# A nanobody against the strand surface of a phage protein

The binder covers a surface of its target, a phage protein, made mostly of strands with a short stretch of loop. Charged side chains mingle there with threonines and small hydrophobic patches. All structures and outcomes here are computed rather than measured, so they remain unverified predictions.

Target sequence: MVSAKRKAIESLYIGKCIITEYKEVRNEVTKITKHREVSVVTDQPCKLSFERISSVNQSDGAKAVTQAVKLFIAPEIVIKPGSKITVTQNGVTTDYQNSGEPARYSSHQEIMLELFKGWA

Starting nanobody: EVQLVESGGGLVKPGGSLRLSCAASGFTFSDYAMAWFRQAPGKEREFVSAIFSGGAAPYADSVKGRFTISRDNAKNSLYLQMNSLRAEDTAVYYCAATKAGEVPLKEDEFYNYWGQGTLVTVSS

The two are predicted to dock like this:
């Protein structure tokens, strides 16, 4: 049973994501095993949020402004390290990877993302 | 009887656009991930894009930003909008379908149903 709080936050999820793992898969017809990209979660409702982050990294006090990407997704979804997170939102599809530990709440989790850098 | 029928292929100049369609019948369309593959002369068939029933859509790196996959579940139809076409996009484009959950979407051997293909030629 999904709480009213969770229903409210999920109503804001206009995106969909695919979580992909790079792991060994055997083709049962050919019997060939090799590393393949496997979509372990599909069509998962989510929301991308783009946040501005300021930092002070220069001796003259100038600020660097960067844009952080945060994913809002159901709390029970597990994203293994090294997974590719493909998000389609507003007609734009981008490949990401997890860039930090999730902040997990009862109604959702928040995950910082960075652009996918390729399989390790 | 399952059928996937592609249409919309043709000759187009570099930088041009083309829209492919695939009409599906004989299965519950919304239960399937749909995909486009392509095969250039003398090359292996390669993944272009796929789209799940809910709209999540991965793309091959070579087509990101230029191609847009879409589907209309009410019309049992799959589409590929191809913009900024290049000579290297010349290929026979195939519509394909798969139902399995944890499926390697970029691997053609994991797709159950295939169309006959539609030829796209990008040439001056």
């Amino acid at each position: 049973m999904v709480s009213a709080k969770r229903k409210a936050i999920e109503s804001l999820y206009i995106g969909k994501c695919i979580i992909t793992e790079y792991k060994e898969v055997r083709n049962e017809v050919t019997k060939i095993t090799k590393h393949r990209e496997v979509s372990v979660v599909t069509d998962q409702p989510c929301k991308l949020s783009f946040e501005r982050i300021s930092s002070v990294n220069q001796s003259d006090g100038a600020k660097a402004v960067t844009q952080a990407v945060k994913l809002f997704i159901a709390p029970e979804i597990v994203i293994k390290p090294g997974s590719k997170i493909t998000v389609t939102q507003n007609g734009v599809t981008t490949d990401y990877q997890n860039s930090g530990e999730p902040a997990r709440y009862s109604s959702h989790q928040e995950i910082m993302l960075e652009l996918f850098k390729g399989w390790a | 009887e399952v059928q996937l029928v592609e249409s919309g292929g043709g000759l187009v100049k570099p930088g041009g656009s083309l829209r492919l369609s695939c009409a599906a019948s004989g299965f519950t369309f919304s239960d399937y991930a749909m995909a486009w593959f392509r095969q250039a002369p003398g090359k292996e068939r390669e993944f272009v894009s796929a789209i799940f029933s809910g709209g999540a859509a991965p793309y091959a790196d070579s087509v990101k930003g230029r191609f847009t996959i879409s589907r209309d579940n009410a019309k049992n139809s799959l589409y590929l909008q191809m913009n900024s076409l290049r000579a290297e996009d010349t290929a026979v484009y195939y519509c394909a379908a798969t139902k399995a959950g944890e499926v390697p979407l970029k691997e053609d051997e994991f797709y159950n149903y295939w169309g006959q293909g539609t030829l796209v030629t990008v040439s001056s």

Numbering runs sequentially along each chain, without an antibody scheme.

In the starting design, the binder's CDR2 loop lies over target Lys16, Ile18 and Asp43, while CDR3 reaches Lys23, Arg36 and Glu37. Each variant is made from, and compared with, the incumbent, meaning the best design so far.

## Contacts of CDR2 and CDR3

Does G55S/E107M leave binding unchanged? No, predicted binding falls sharply. In the incumbent, binder Gly55 hydrogen-bonds through its backbone to target Asp43, and binder Glu107 lies against target Arg36 in a salt bridge. The variant cannot be placed reliably on the target. Methionine cannot supply the charge and serine may strain the turn, but either edit could be responsible.

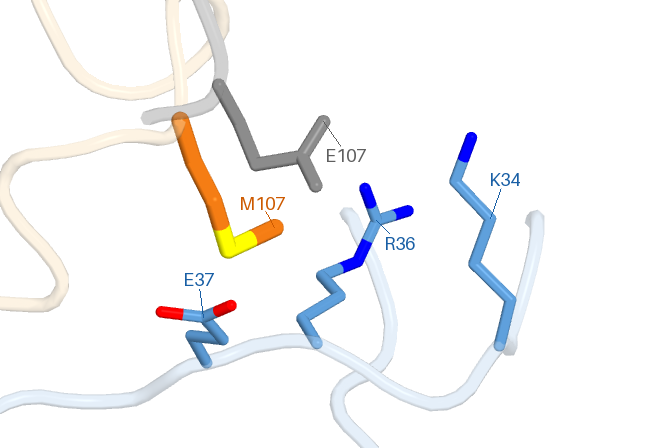
E107M is overlaid on the earlier pose near target Lys34, Arg36 and Glu37, with the old side chain gray, the new one orange and target residues blue. These views use one predicted model apiece and draw its polar contacts as dashes; only those that persist from model to model count as bonds in the text.

Suppose G54E/E109Q were introduced: what would happen to binding? It would probably weaken greatly. The backbone of binder Gly54 bonds to target Lys16 and Asp43, while binder Glu109 hydrogen-bonds to target Asn27 and pairs with Arg36. No dependable pose emerges for the variant. Adding an acid beside Asp43 and removing one beside Arg36 are both plausible costs.

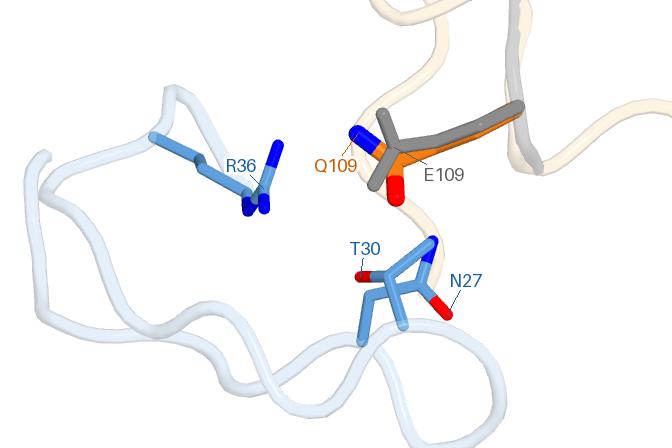
E109Q is overlaid on the earlier pose beside target Asn27, Thr30 and Arg36.

Does A57N/E102S improve recognition of the target? No, predicted recognition is far worse. Binder Ala57 makes backbone hydrogen bonds to target Thr88 and Thr93, and binder Glu102 pairs with target Lys23 while resting on Val38 and Val40. The variant's placement is uncertain. Serine probably lacks the reach and charge to replace glutamate, though the asparagine may also contribute.

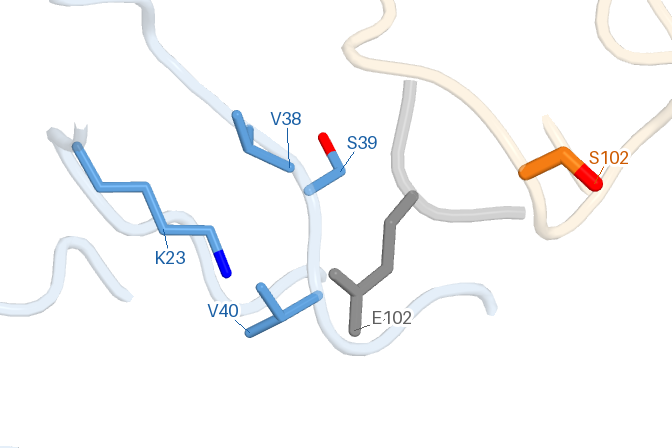
E102S is overlaid on the earlier pose among target Lys23, Val38, Ser39 and Val40.

## The end of CDR2

Could P58E give the binder a tighter hold? Yes, the predicted hold is tighter, and this variant becomes the incumbent. Binder Pro58 rests on target Ile18, whereas Glu58 forms a salt bridge with target Lys84, despite sitting near the like charge of target Glu37. Elsewhere, binder Val103 gains a backbone-to-backbone hydrogen bond with target Ser39, and binder Ala57 loses its bond to Thr93. The new charge pair and backbone bond seem to outweigh the costs.

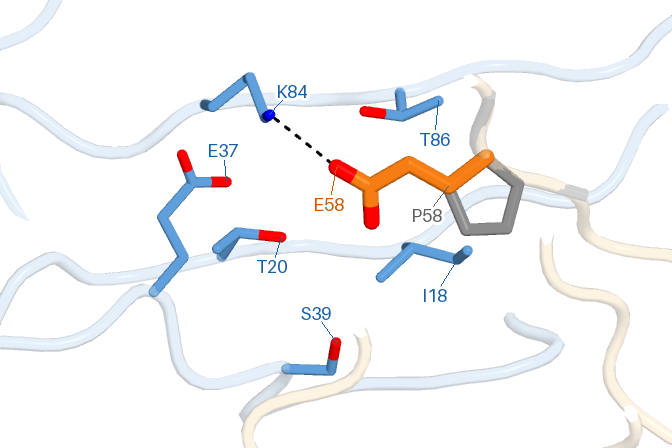
P58E is shown with target Ile18, Glu37, Lys84 and their neighbors.

Does the A57T variant lose or gain affinity relative to the incumbent? It loses a great deal of predicted affinity. Binder Thr57 keeps alanine's backbone bond to target Thr88 and adds hydrogen bonds to Thr88 and Thr93. These contacts do not explain the loss, and they show that extra hydrogen bonds need not improve a design.

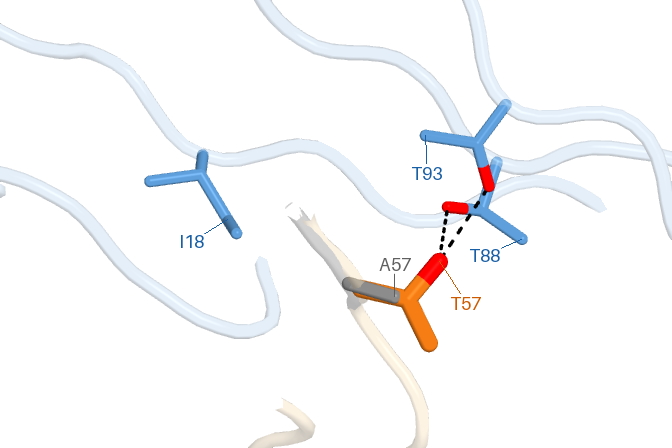
A57T is shown with target Ile18, Thr88 and Thr93.

## The CDR2 turn and the charges of CDR3

Does S53L/E109F leave binding as it is? No, computed binding drops steeply. Binder Ser53 bonds through its backbone to target Asp43, and binder Glu109 engages target Asn27 and Arg36. With both replaced, no trustworthy pose is found. Bulky hydrophobic groups may suit these polar partners poorly, but their separate effects are unknown.

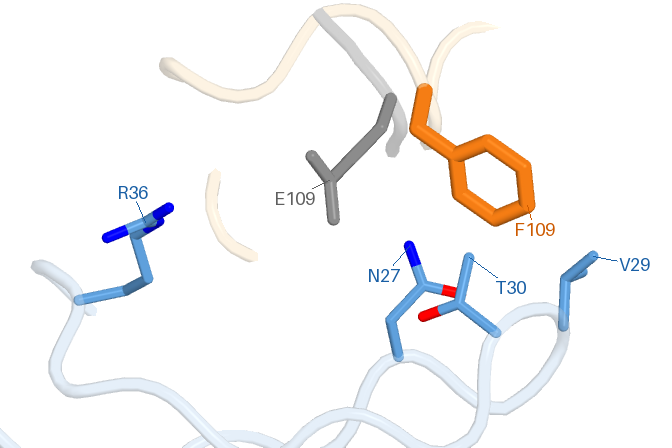
E109F is shown with target Asn27, Val29, Thr30 and Arg36.

What would happen to binding if E109S were introduced alone? It would probably weaken. Binder Ser109 still hydrogen-bonds to target Asn27, but loses glutamate's packing against that residue and its salt bridge to target Arg36. This suggests that the position needs length and negative charge as well as a hydrogen bond.

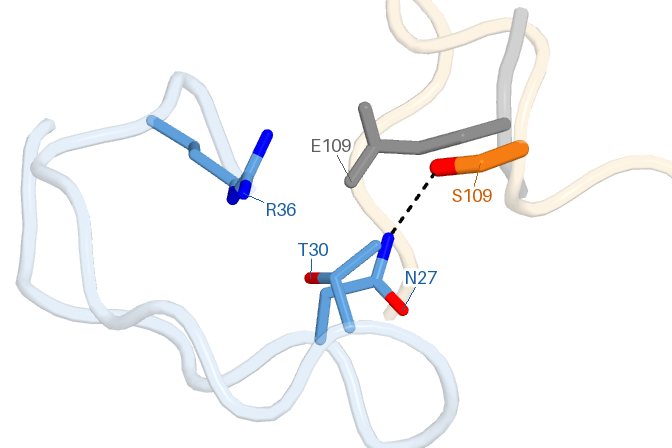
E109S is shown with target Asn27, Thr30 and Arg36.

Does K106Y confer better recognition? No, modelled recognition worsens greatly. Binder Lys106 lies against target Glu37 and forms a salt bridge with it, although target Lys84 is close by. Tyrosine removes that like-charge pairing, yet the variant has no reliable pose. The attraction to Glu37 probably matters more than the repulsion, perhaps especially with binder Glu58 also near that acid.

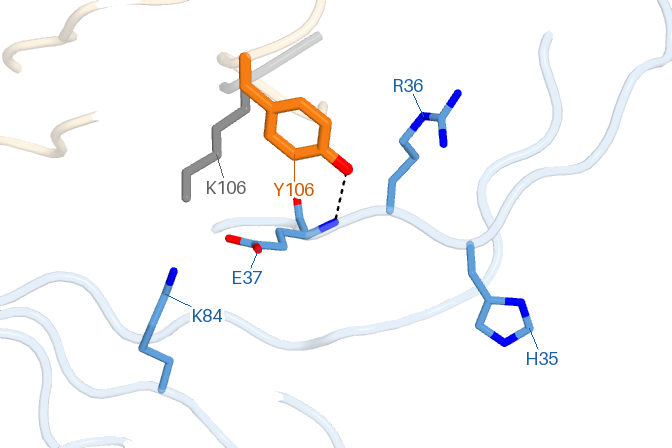
K106Y is shown with target His35, Arg36, Glu37 and Lys84.

Could G54F tighten the hold on the target? No, the expected hold is much looser. Binder Gly54 brings its backbone to target Lys16 and Asp43, whereas the phenylalanine variant cannot be positioned with confidence. The ring may crowd this close approach, or the turn may need backbone angles that glycine adopts most easily.

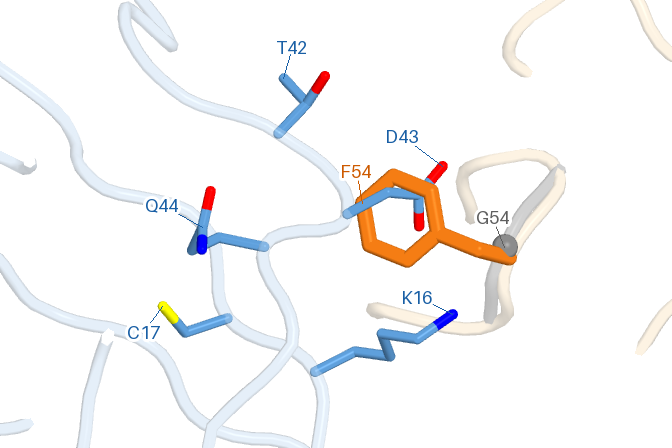
G54F is overlaid on the earlier pose near target Lys16, Thr42 and Asp43.

## Both loops across the strand surface

Is affinity lost or gained with F52D/G101E? Predicted affinity is lost by a wide margin. Binder Phe52 covers target Ile18, Thr42 and Asp43, while binder Gly101 only grazes target Ser39. The variant yields no convincing arrangement. Trading an aromatic ring for an acid near Asp43 could cost packing and add repulsion, although G101E cannot be cleared of a role.

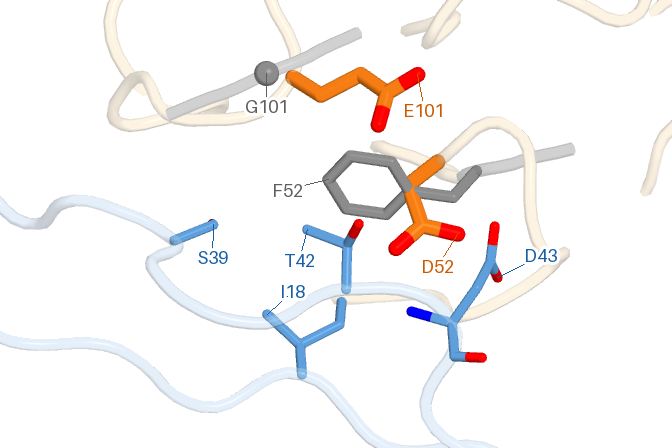
F52D/G101E is overlaid on the earlier pose with target Ile18, Ser39, Thr42 and Asp43.

Does V103Y leave binding unchanged? No, predicted binding goes down. Binder Tyr103 retains valine's backbone bond to target Ser39, but binder Phe110 loses its packing against target Val25 and Asn27. The larger side chain may shift CDR3, so that the cost appears further along the loop.

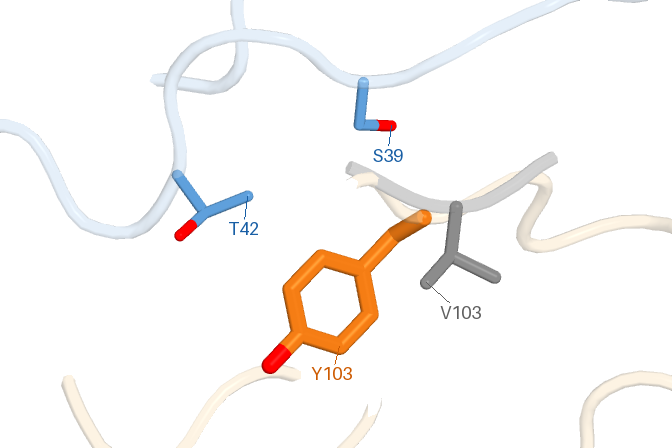
V103Y is shown with target Ser39 and Thr42.

Suppose the binder carried G54K: how would binding respond? It would likely weaken. Binder Lys54 lies against target Lys16 and Asp43 and keeps the backbone bond to Asp43, but loses the one to Lys16. The penalty is smaller than with phenylalanine, perhaps because a flexible, positive side chain is easier to accommodate near an acid. Glycine still appears to fit this turn best.

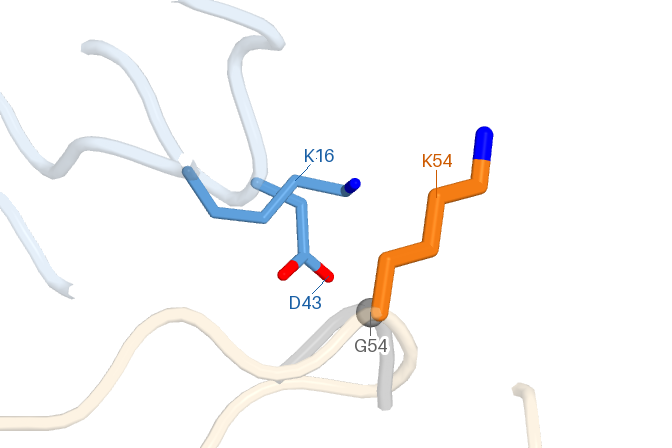
G54K is shown with target Lys16 and Asp43.

Does Y59N/E109Q improve recognition? No, computed recognition is much poorer. Binder Tyr59 rests on target Thr93, which Asn59 hardly reaches. Binder Gln109 gives up glutamate's contacts with target Asn27 and merely brushes Arg36, while binder Phe110 comes away from target Val25 and Asn27. Both edited sites lose contact, so neither can take all the blame.

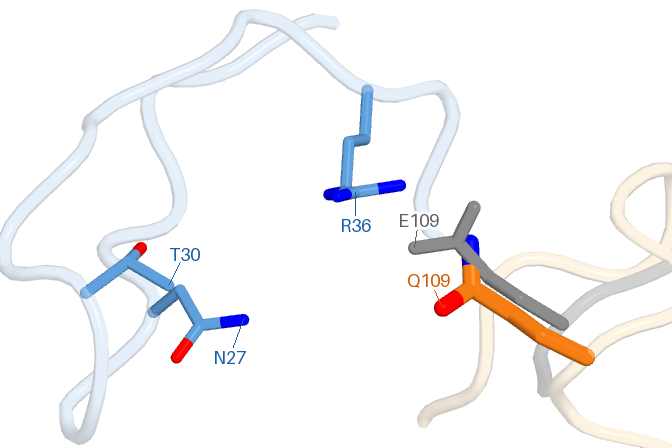
E109Q is shown with target Asn27, Thr30 and Arg36.

Could A100G/P104V give a tighter hold? Yes, the predicted hold is tighter, and this variant, which retains P58E, becomes the incumbent. Binder position 100 makes no lasting target contact as either alanine or glycine. Binder Pro104 touches target Val25 and Arg36, whereas Val104 touches only Arg36. The contacts therefore do not explain the gain. Both edits loosen backbone restrictions and might let CDR3 settle more comfortably, but neither is tested alone.

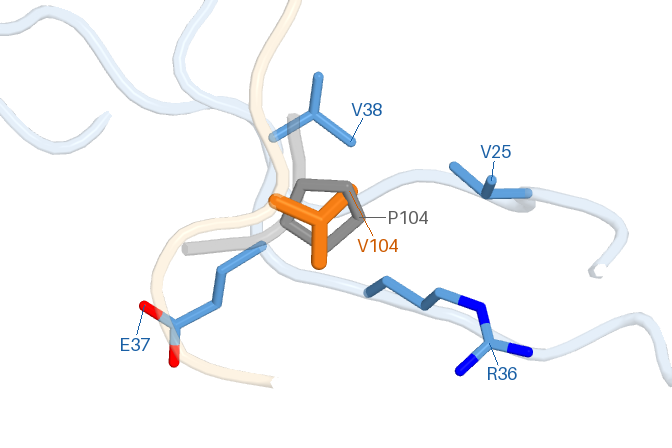
P104V is shown with target Val25, Arg36, Glu37 and Val38.

## The patch around target Ile18

Does F52N/A56F lose or gain affinity against the new incumbent? It suffers a large predicted loss. Binder Phe52 and Ala56 both lie against target Ile18 and Asp43. Ala56 also touches target Lys16 and bonds through its backbone to Asp43. The variant has no credible pose, which suggests that a ring at position 56 cannot stand in for the one removed from 52.

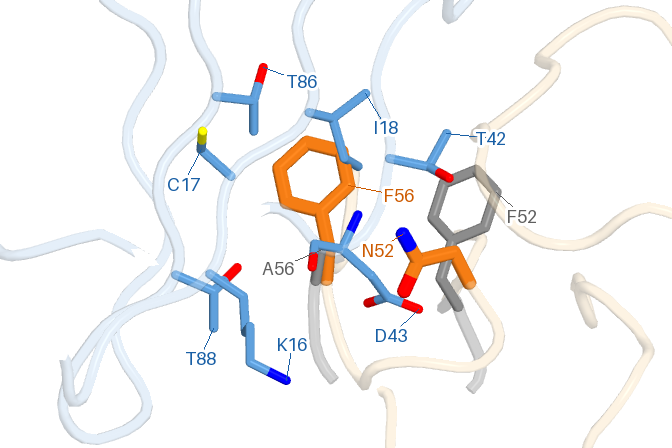
F52N/A56F is overlaid on the earlier pose near target Lys16, Ile18, Thr42 and Asp43.

Does A56F alone leave binding unchanged? No, predicted binding falls heavily. Even with binder Phe52 retained, the complex cannot be modelled reliably. This edit is thus enough to do the damage, probably because the space alanine fills against target Lys16, Ile18 and Asp43 is too small for a ring.

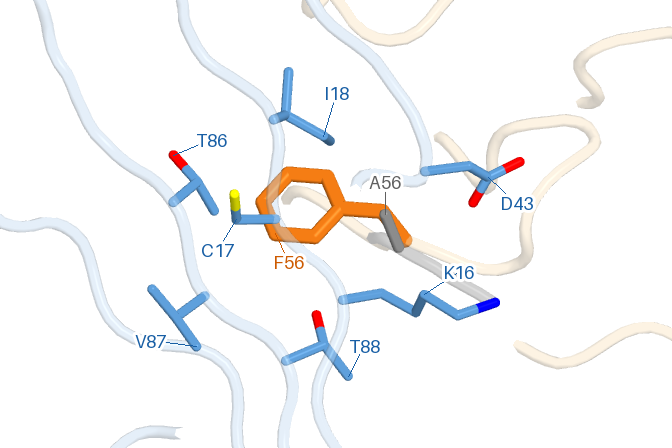
A56F is overlaid on the earlier pose near target Lys16, Ile18, Asp43 and Thr88.

## The whole interface

The best design carries P58E/A100G/P104V. It is predicted to bind far better than the starting nanobody, and its interface is modelled with confidence.

Final sequence: EVQLVESGGGLVKPGGSLRLSCAASGFTFSDYAMAWFRQAPGKEREFVSAIFSGGAAEYADSVKGRFTISRDNAKNSLYLQMNSLRAEDTAVYYCAATKGGEVVLKEDEFYNYWGQGTLVTVSS

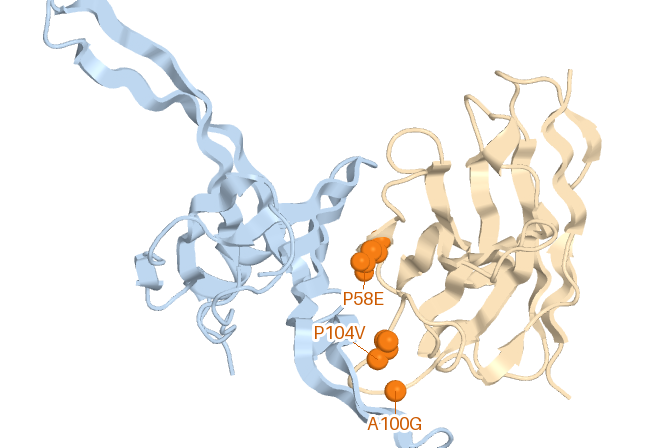
The final complex shows the target in pale blue and the binder in pale orange, with the side chains changed by P58E/A100G/P104V as orange spheres.

The predictions favor a compact CDR2 turn, with binder residues 53 to 56 offering their backbone to target Asp43. They prefer glycine at 54, alanine at 56 and 57, and glutamate at 58 to meet target Lys84. Binder Phe52 and Tyr59 supply aromatic packing, though the evidence for keeping them comes from paired edits.

In CDR3, they favor complementary charges: binder Lys106 against target Glu37, and binder Glu109 against target Arg36. Less directly, they support binder Glu102 and Glu107 opposite target Lys23 and Arg36, respectively. Binder Val103 suits the backbone pairing with target Ser39, and binder Gly100 and Val104 are favored together.

The changes to avoid, according to these predictions, are added bulk at binder positions 54, 56, 57 and 103, and neutral replacements for the salt-bridging side chains of CDR3.